The target is a reverse transcriptase from the potato aphid, Macrosiphum euphorbiae, and the chain shown may be a single domain of the enzyme.

Target sequence: MVIAGLVPAHLLAWERSERHRRKSEEDQERLKDVIREEVIHKWQQEWNREPNGQWTRSLIKDLSAWVNRKHGTVDFHTTQMLSGHGCFGKYLWRFKKLDNPRCIDCGEPTDDAEHVMFRCGRWERDRRALEVELEEPIGANNIVEIMLKRNTNWEAVKRFIGRVQFRREEEERVRQKRNH

The starting binder is a helical miniprotein of 73 residues: QSIFDLWKEMNKEFEEFKKEMGDDLDMEVYFFGFVMFMFIMYDGISPESEEEFIKKERKRFKKFIKALKELKQ

Here is the predicted structure of the unmutated complex.
């Protein structure tokens, strides 16, 4: 049984069903766009009601703006930051790969994506350099808006995330190896 | 096998999809949606369930890729 409401696959099934139901209408290219907009609307309603993934929702509030963007790809490390799942003390602690969720670099009690992107002192110089390149300060409230504004912003943020997470992953791998 | 190993596999298969069916930002949006919902569900599992979760998600991803191919037509 497919559980309704939260998986992109069910929205794809709905889109296919609508295309079939309306296959006799003229102007099939316009119809594709109309149905796509209905899919985005349905997705937005489910997004707003989802109890999990509040971090991601705090960043990507408007799926239409996200979906209709004309630039920017999401890679492995960008996905970690946007999802909040990755090389973070909170995540590693929850899955019993660490004894506690504390940031080893700065002592923050809960090392999560928000901490790494916006508060961790170890990355302050890198974050400041990013803000100079963007010509504005960054926070959870505006980072996606900044990325959507122009491709050069998107790529700058992506480089920051990639540099930070690559280094954190390398150091975590070394620490895990020593503890075995 | 970790969830990130699965994610790397999914990226590889999606890159092959793009070679076969053409580069399309809309398909990247659907792929991102799949990945993000996977991580939302992953947030709710116990560590002991990770292996079974990955097996189920791999099967769901295969069906998802088939659905994308049908939709692009």
């Amino acid at each position: 049984m497919v559980i309704a409401g939260l998986v992109p696959a069910h929205l794809l099934a709905w889109e296919r069903s609508e295309r079939h139901r309306r296959k006799s209408e003229e102007d099939q290219e316009r119809l594709k766009d109309v149905i796509r907009e209905e899919v985005i609307h349905k997705w937005q309603q489910e997004w707003n009601r989802e109890p999990n993934g509040q971090w991601t929702r705090s960043l990507i509030k408007d799926l239409s703006a996200w979906v209709n963007r004309k630039h920017g790809t999401v890679d492995f490390h960008t996905t970690q930051m946007l999802s909040g799942h990755g090389c973070f003390g909170k995540y590693l602690w929850r899955f019993k790969k660490l004894d506690n969720p504390r940031c080893i670099d700065c002592g923050e009690p809960t090392d999560d994506a928000e901490h790494v992107m916006f508060r961790c002192g170890r990355w302050e110089r890198d974050r400041r350099a990013l803000e100079v390149e963007l010509e504005e300060p960054i926070g959870a409230n505006n980072i996606v808006e900044i990325m959507l504004k122009r491709n050069t912003n998107w790529e700058a943020v992506k480089r920051f995330i990639g540099r930070v997470q690559f280094r954190r992953e390398e150091e975590e791998r070394v620490r895990q190896k020593r503890n075995h | 096998q970790s969830i990130f190993d699965l994610w790397k596999e999914m990226n590889k298969e999606f890159e092959e999809f793009k070679k076969e069916m053409g580069d399309d930002l809309d398909m990247e949006v659907y792929f991102f949606g799949f990945v993000m919902f996977m991580f939302i569900m992953y947030d709710g599992i116990s560590p002991e369930s990770e292996e079974e979760f990955i097996k189920k998600e791999r099967k769901r991803f295969k069906k998802f890729i088939k659905a994308l191919k049908e939709l692009k037509q």

The site combines helices and loops. It offers nonpolar side chains such as Trp66, Phe76, Leu82 and Tyr91, along with basic ones such as Arg69, Arg94 and Lys96. All structures and effects on binding described here are computed, not measured in a laboratory. Each round makes replacements in the binder and compares the result with the incumbent, the best design so far.

Round 1 changes valine 29 to threonine, phenylalanine 34 to glutamate, phenylalanine 39 to methionine and aspartate 43 to glutamate. The variant ranks far worse, and the model cannot place it reliably. All four positions lie in the binder's second helix. In the incumbent, Val29 rests against the target's Trp43 and Val67, Phe34 grazes its Pro8, Phe39 covers its Ser83 and His85, and Asp43 forms a salt bridge with its Arg94. Lost nonpolar surface or a displaced charge could be responsible.

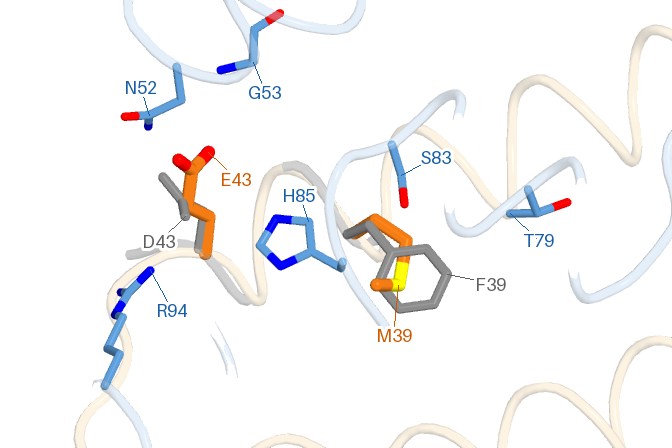
Aspartate 43 to glutamate and phenylalanine 39 to methionine, overlaid on the incumbent's pose near target Ser83, His85 and Arg94, with old side chains gray, new ones orange and target residues blue. Here and below, any dashes link polar atoms that lie close in one sampled model; the text follows the consensus of the predictions, so the two can differ.

Round 2 changes phenylalanine 39 to leucine, arginine 60 to lysine, leucine 68 to phenylalanine and leucine 71 to tyrosine. The calculation strongly disfavors the set and finds no dependable pose. Besides removing the ring at position 39, it enlarges two third-helix leucines that lay against the target's Leu12 and Glu15. Crowding is possible there, while Arg60 had little contact to lose.

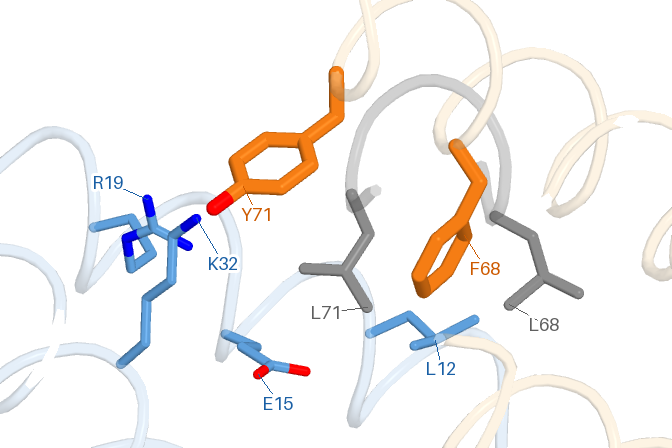
Leucine 71 to tyrosine and leucine 68 to phenylalanine, overlaid on the incumbent's pose near target Leu12 and Glu15.

Round 3 changes phenylalanine 37 to glutamate and phenylalanine 39 to tyrosine. The design ranks about level with the incumbent, which stays. Glu37 keeps the contact with the target's Pro8 but gives up Leu6. Tyr39 still covers the target's Ser83 and His85 and also reaches Thr79, which the binder's Trp7 releases. Keeping a flat ring at position 39 may be why this pair is tolerated.

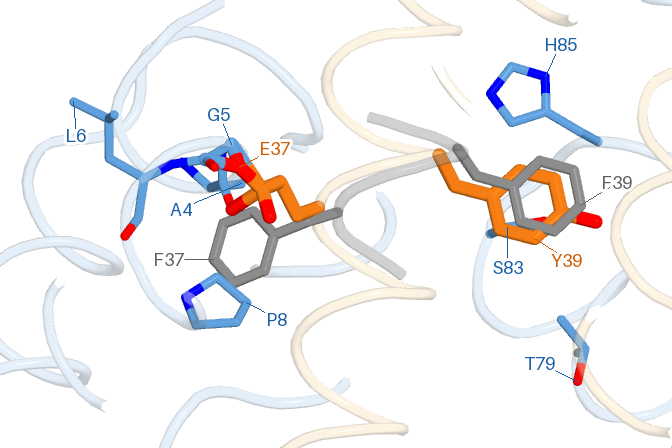
Phenylalanine 37 to glutamate and phenylalanine 39 to tyrosine, with target Leu6, Pro8, Thr79, Ser83 and His85.

Round 4 changes aspartate 43 to tyrosine and glutamate 70 to tryptophan. Predicted binding is far worse, with no trustworthy placement. These two acids formed salt bridges with the target's Arg94 and Arg16, respectively. Bulky neutral rings cannot supply that charge pairing and may not fit the space.

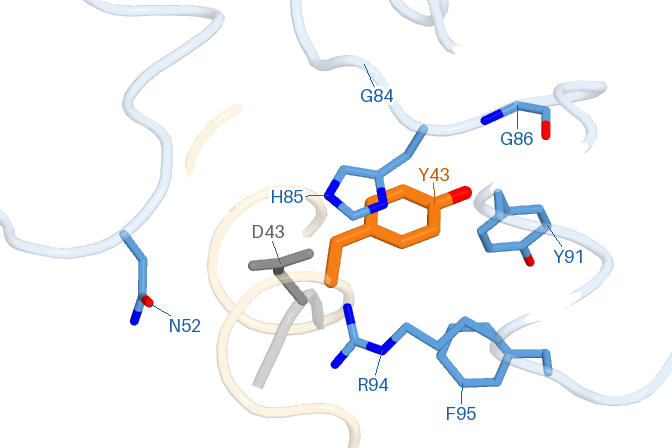
Aspartate 43 to tyrosine, overlaid on the incumbent's pose near target Asn52, His85 and Arg94.

Round 5 changes isoleucine 3 to aspartate, phenylalanine 4 to threonine, glutamate 28 to tyrosine and leucine 68 to tyrosine. It scores far below the incumbent, and its pose is unresolved. On the binder's first helix, Phe4 had spanned the target's Phe76, His85, Gly86 and Tyr91, with Ile3 just brushing Tyr91. Small polar residues probably cover that patch poorly, although the new rings facing the target's Thr73 and Leu12 could also contribute.

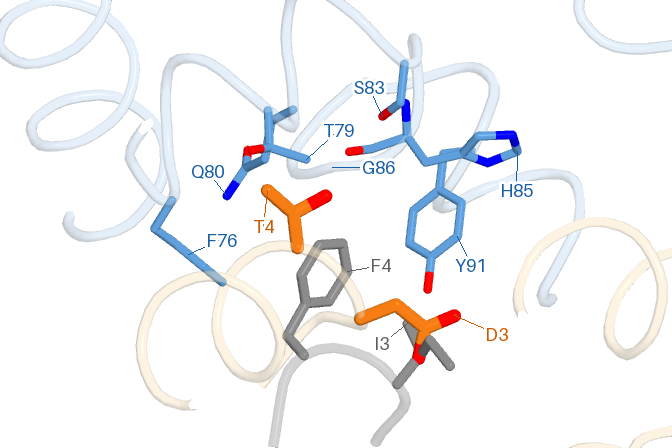
Phenylalanine 4 to threonine and isoleucine 3 to aspartate, overlaid on the incumbent's pose near target Phe76, Gly86 and Tyr91.

Round 6 changes leucine 25 to glutamate, phenylalanine 39 to isoleucine, aspartate 43 to asparagine and arginine 60 to valine. The result ranks far worse and yields no credible complex. Leu25 had leaned on the target's Lys70. Asparagine preserves the size of Asp43 but not its charge, and isoleucine removes the ring from position 39. Both positions recur in disfavored sets, which is suggestive, but neither has been tested alone.

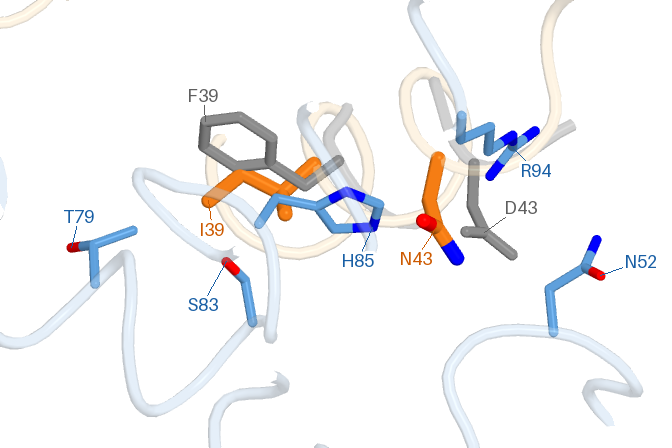
Aspartate 43 to asparagine and phenylalanine 39 to isoleucine, overlaid on the incumbent's pose near target Ser83, His85 and Arg94.

Round 7 changes tryptophan 7 to histidine, aspartate 26 to glutamate, glutamate 28 to aspartate and tyrosine 30 to alanine. This design ranks better and becomes the incumbent, carrying all four replacements forward. His7 holds the same target residues as tryptophan, Phe76 and Thr79. Asp28 stays on the target's Thr73 while adding a salt bridge to Arg69 and a hydrogen bond to the backbone of Val74. Glu26 trades a salt bridge with the target's Arg36 for contact with Met1, and Ala30 gives up the target's Leu12 and Glu15.

The pose shifts, bringing the binder's Asn11 onto the target's Phe76 and its Val35 onto Thr79. Smaller side chains may let the helices settle more favorably, though no single replacement can take the credit.

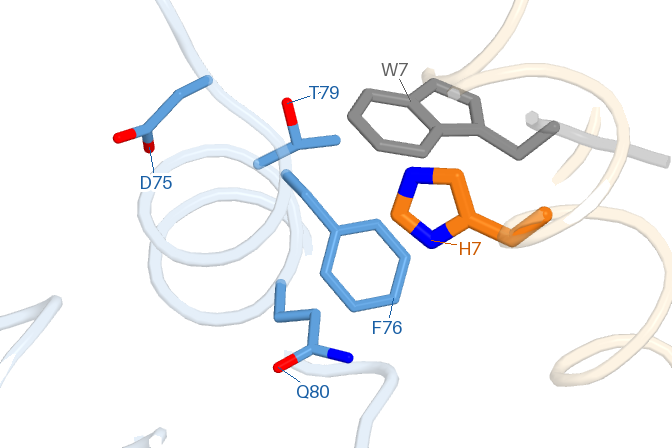
Tryptophan 7 to histidine, with target Phe76, Thr79 and Gln80.

Round 8 changes glutamate 26 to leucine and phenylalanine 32 to tyrosine. The pair is strongly disfavored, leaving the binder's position uncertain. Glu26 touched only the target's Met1, whereas Phe32 nestled among its Ile60, Trp66, Val74, Thr79 and Leu82. Burying a hydroxyl in such a nonpolar pocket is costly without a hydrogen-bond partner, making tyrosine the likelier culprit.

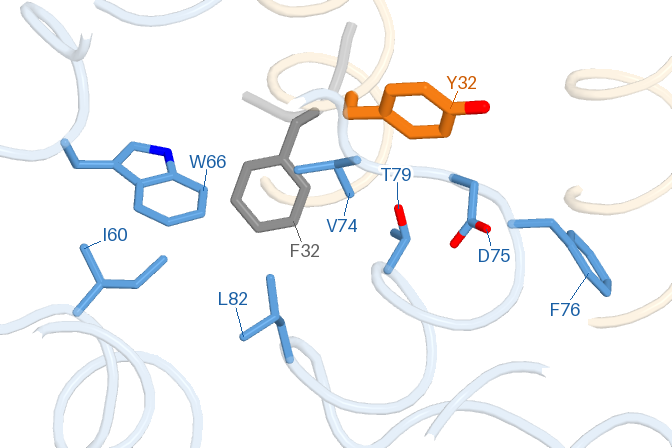
Phenylalanine 32 to tyrosine, with target Ile60, Trp66, Val74 and Leu82.

Round 9 changes histidine 7 to glutamate and aspartate 28 to proline. The variant is predicted to bind far worse, and no convincing pose emerges. Glu7 puts a charge where a ring lay against the target's Phe76. Proline cannot reproduce the polar bonds from Asp28 to the target's Arg69 and Val74, and it may distort the second helix.

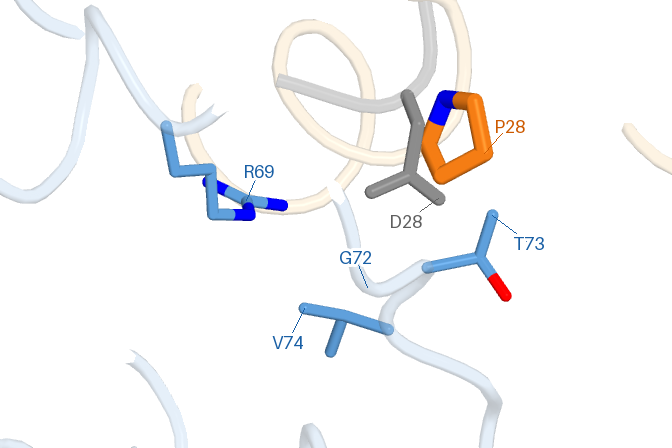
Aspartate 28 to proline, overlaid on the incumbent's pose near target Arg69, Thr73 and Val74.

Round 10 changes phenylalanine 4 to leucine and glycine 44 to serine. It scores above the incumbent, and both replacements are kept. Leu4 retains the packing on the target's Gly86 and Tyr91 but loses Phe76 and a backbone hydrogen bond to Tyr91. Ser44 has no persistent partner, where glycine had skimmed the target's Asn52. The contacts do not explain the gain, but they suggest that position 4 needs no ring to cover its patch.

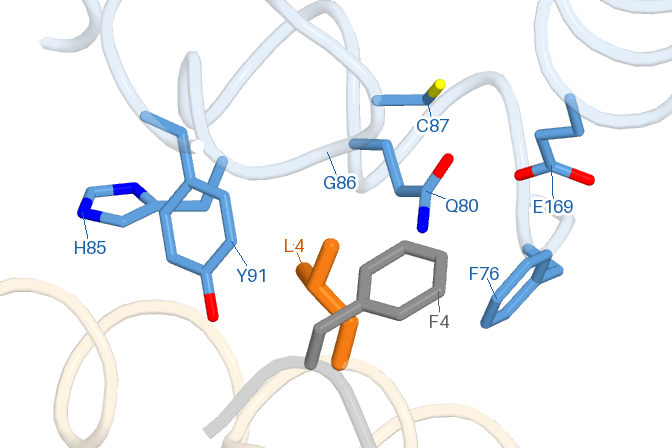
Phenylalanine 4 to leucine, with target Phe76, Gly86 and Tyr91.

Round 11 changes serine 2 to threonine, histidine 7 to phenylalanine, asparagine 11 to histidine and methionine 27 to phenylalanine. The design ranks worse and is set aside. Phe7 keeps the target's Phe76 and Thr79 and adds Gln80, while His11 stays on Phe76 and gains a hydrogen bond to its backbone. Positions 2 and 27 remain marginal to the interface. The added contacts leave the decline unexplained, a reminder that more touching need not mean a better design.

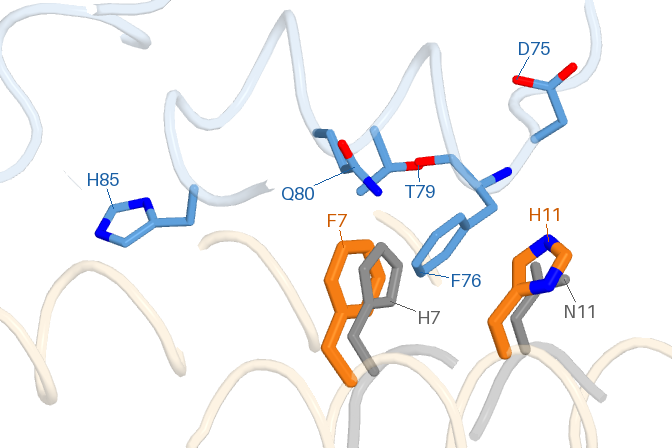
Histidine 7 to phenylalanine and asparagine 11 to histidine, with target Phe76, Thr79 and Gln80.

Round 12 changes lysine 8 to arginine, valine 29 to asparagine, tyrosine 42 to alanine and isoleucine 45 to leucine. The calculation favors this set, which passes into the new incumbent. Like lysine, Arg8 lies on the target's Phe76 and near the like-charged Arg173, but it adds a salt bridge to Glu169. Asn29 exchanges packing on the target's Val67 for a hydrogen bond to Arg69. Ala42 gives up the target's Tyr91 and Phe95, and its backbone now hydrogen-bonds to Arg94, as does that of the previously unengaged position 45.

Elsewhere, the binder's Ile3 meets the target's Phe95, and His7 hydrogen-bonds to Gln80. Asp43 loses its salt bridge with the target's Arg94, so that bridge appears dispensable here. The new polar bonds plausibly outweigh the losses.

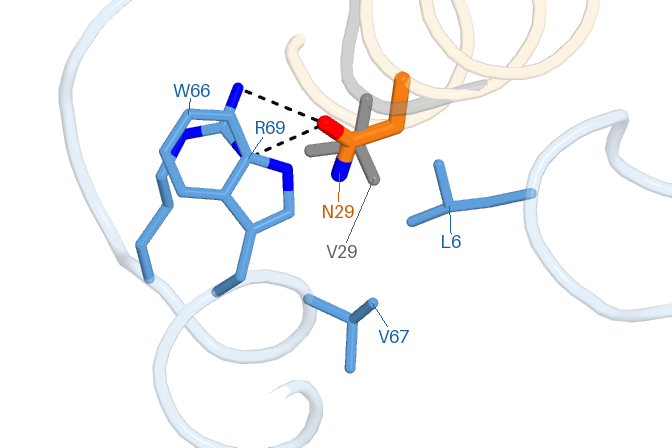
Valine 29 to asparagine, with target Trp66, Val67 and Arg69.

Round 13 changes proline 47 to leucine and lysine 56 to glutamate. The variant scores far below the incumbent. Position 47, at the start of the third helix, moves from the target's Lys96 to Phe95, while position 56 has no lasting contact in either form. The pose shifts: Leu4 leaves the target's Gly86 and Tyr91 for Cys87, Leu92 and Glu172, and His7 loses Thr79. Proline's rigidity may have helped hold the binder in register.

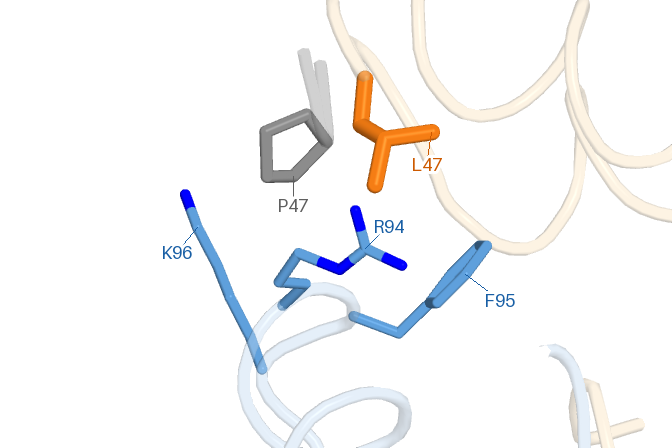
Proline 47 to leucine, with target Arg94, Phe95 and Lys96.

Round 14 changes arginine 8 to methionine, aspartate 28 to glutamate, serine 44 to alanine and alanine 67 to glutamine. Predicted binding is much worse. Met8 touches the target's Arg173 but abandons Phe76 and Glu169. The longer Glu28 only skims the target's Thr73, on which aspartate had rested, and positions 44 and 67 make no stable contact. In the shifted pose, Asp43 regains its salt bridge with the target's Arg94 but loses Asn52 and Gly53, and Ile40 leaves the target's Trp47. This suggests that the fit around Asp43 matters more than the bridge itself.

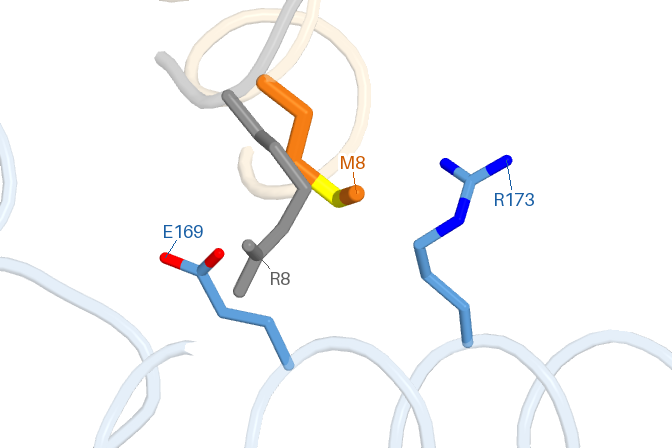
Arginine 8 to methionine, with the incumbent overlaid on the new pose near target Glu169 and Arg173.

Round 15 changes isoleucine 3 to proline, methionine 10 to isoleucine, aspartate 28 to phenylalanine and proline 47 to glutamate. It ranks far worse, and the model settles on no reliable arrangement. Met10 had no regular partner, but the other three residues lay against the target's Phe95, Thr73 and Lys96, respectively. Moving prolines into and out of helix starts may disturb the backbone, and a ring may be too bulky at position 28.

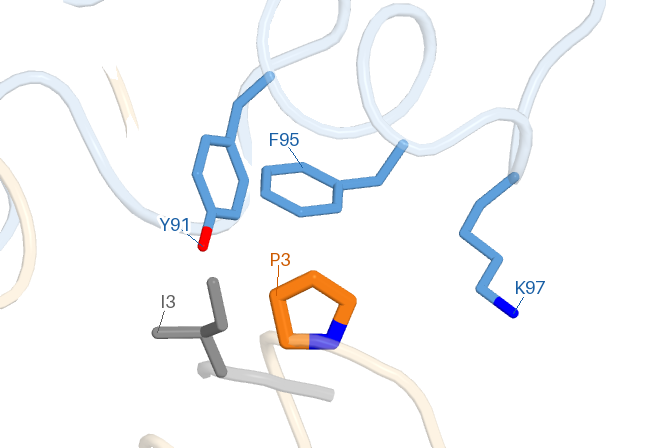
Isoleucine 3 to proline, with target Tyr91, Phe95 and Lys97.

The best design overall is the one from round 12, which combines the replacements of rounds 7, 10 and 12. It ranks far better than the start, and its interface is predicted with confidence.

Final sequence: QSILDLHREMNKEFEEFKKEMGDDLEMDNAFFGFVMFMFIMADSLSPESEEEFIKKERKRFKKFIKALKELKQ

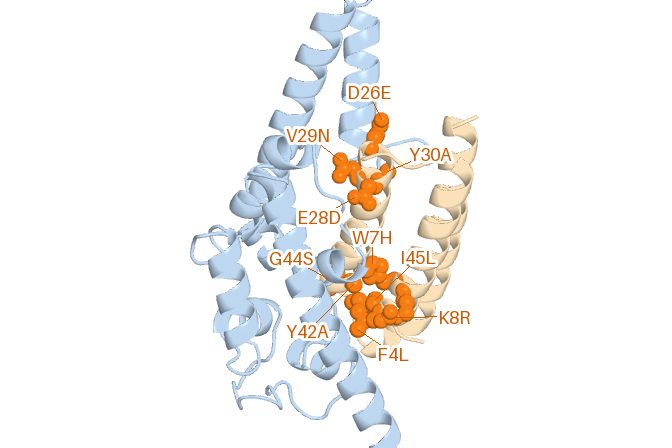
The final complex, with the target pale blue, the binder pale orange and side chains that differ from the start as orange spheres.

The predictions favor a nonpolar core on the binder's second helix: Phe32 in the target's Trp66 and Leu82 pocket, Met36 against Thr56 and Ser83, an aromatic residue at position 39 over His85, and Ile40 against Trp47. On the first helix, they favor nonpolar Ile3 and Leu4 against the target's Phe95 and Tyr91. Beside the target's Phe76, they favor His7 and Arg8, which can both pack and make polar bonds, to Gln80 and Glu169 respectively.

Around this core, the favored residues are short and polar: Asp28 at the target's Thr73, Asn29 at Arg69, and Asp43 among Asn52, Gly53 and His85. The binder's backbone at positions 42, 43 and 45 engages the target's Arg94, while Pro47, Glu48 and Glu50 meet its Lys96 and Lys97.

The predictions argue against a hydroxyl at position 32, a nonaromatic residue at 39, a ring or longer side chain at 28, and replacing Asp43 or Pro47. Because every round changes several residues together, each of these cautions remains an inference.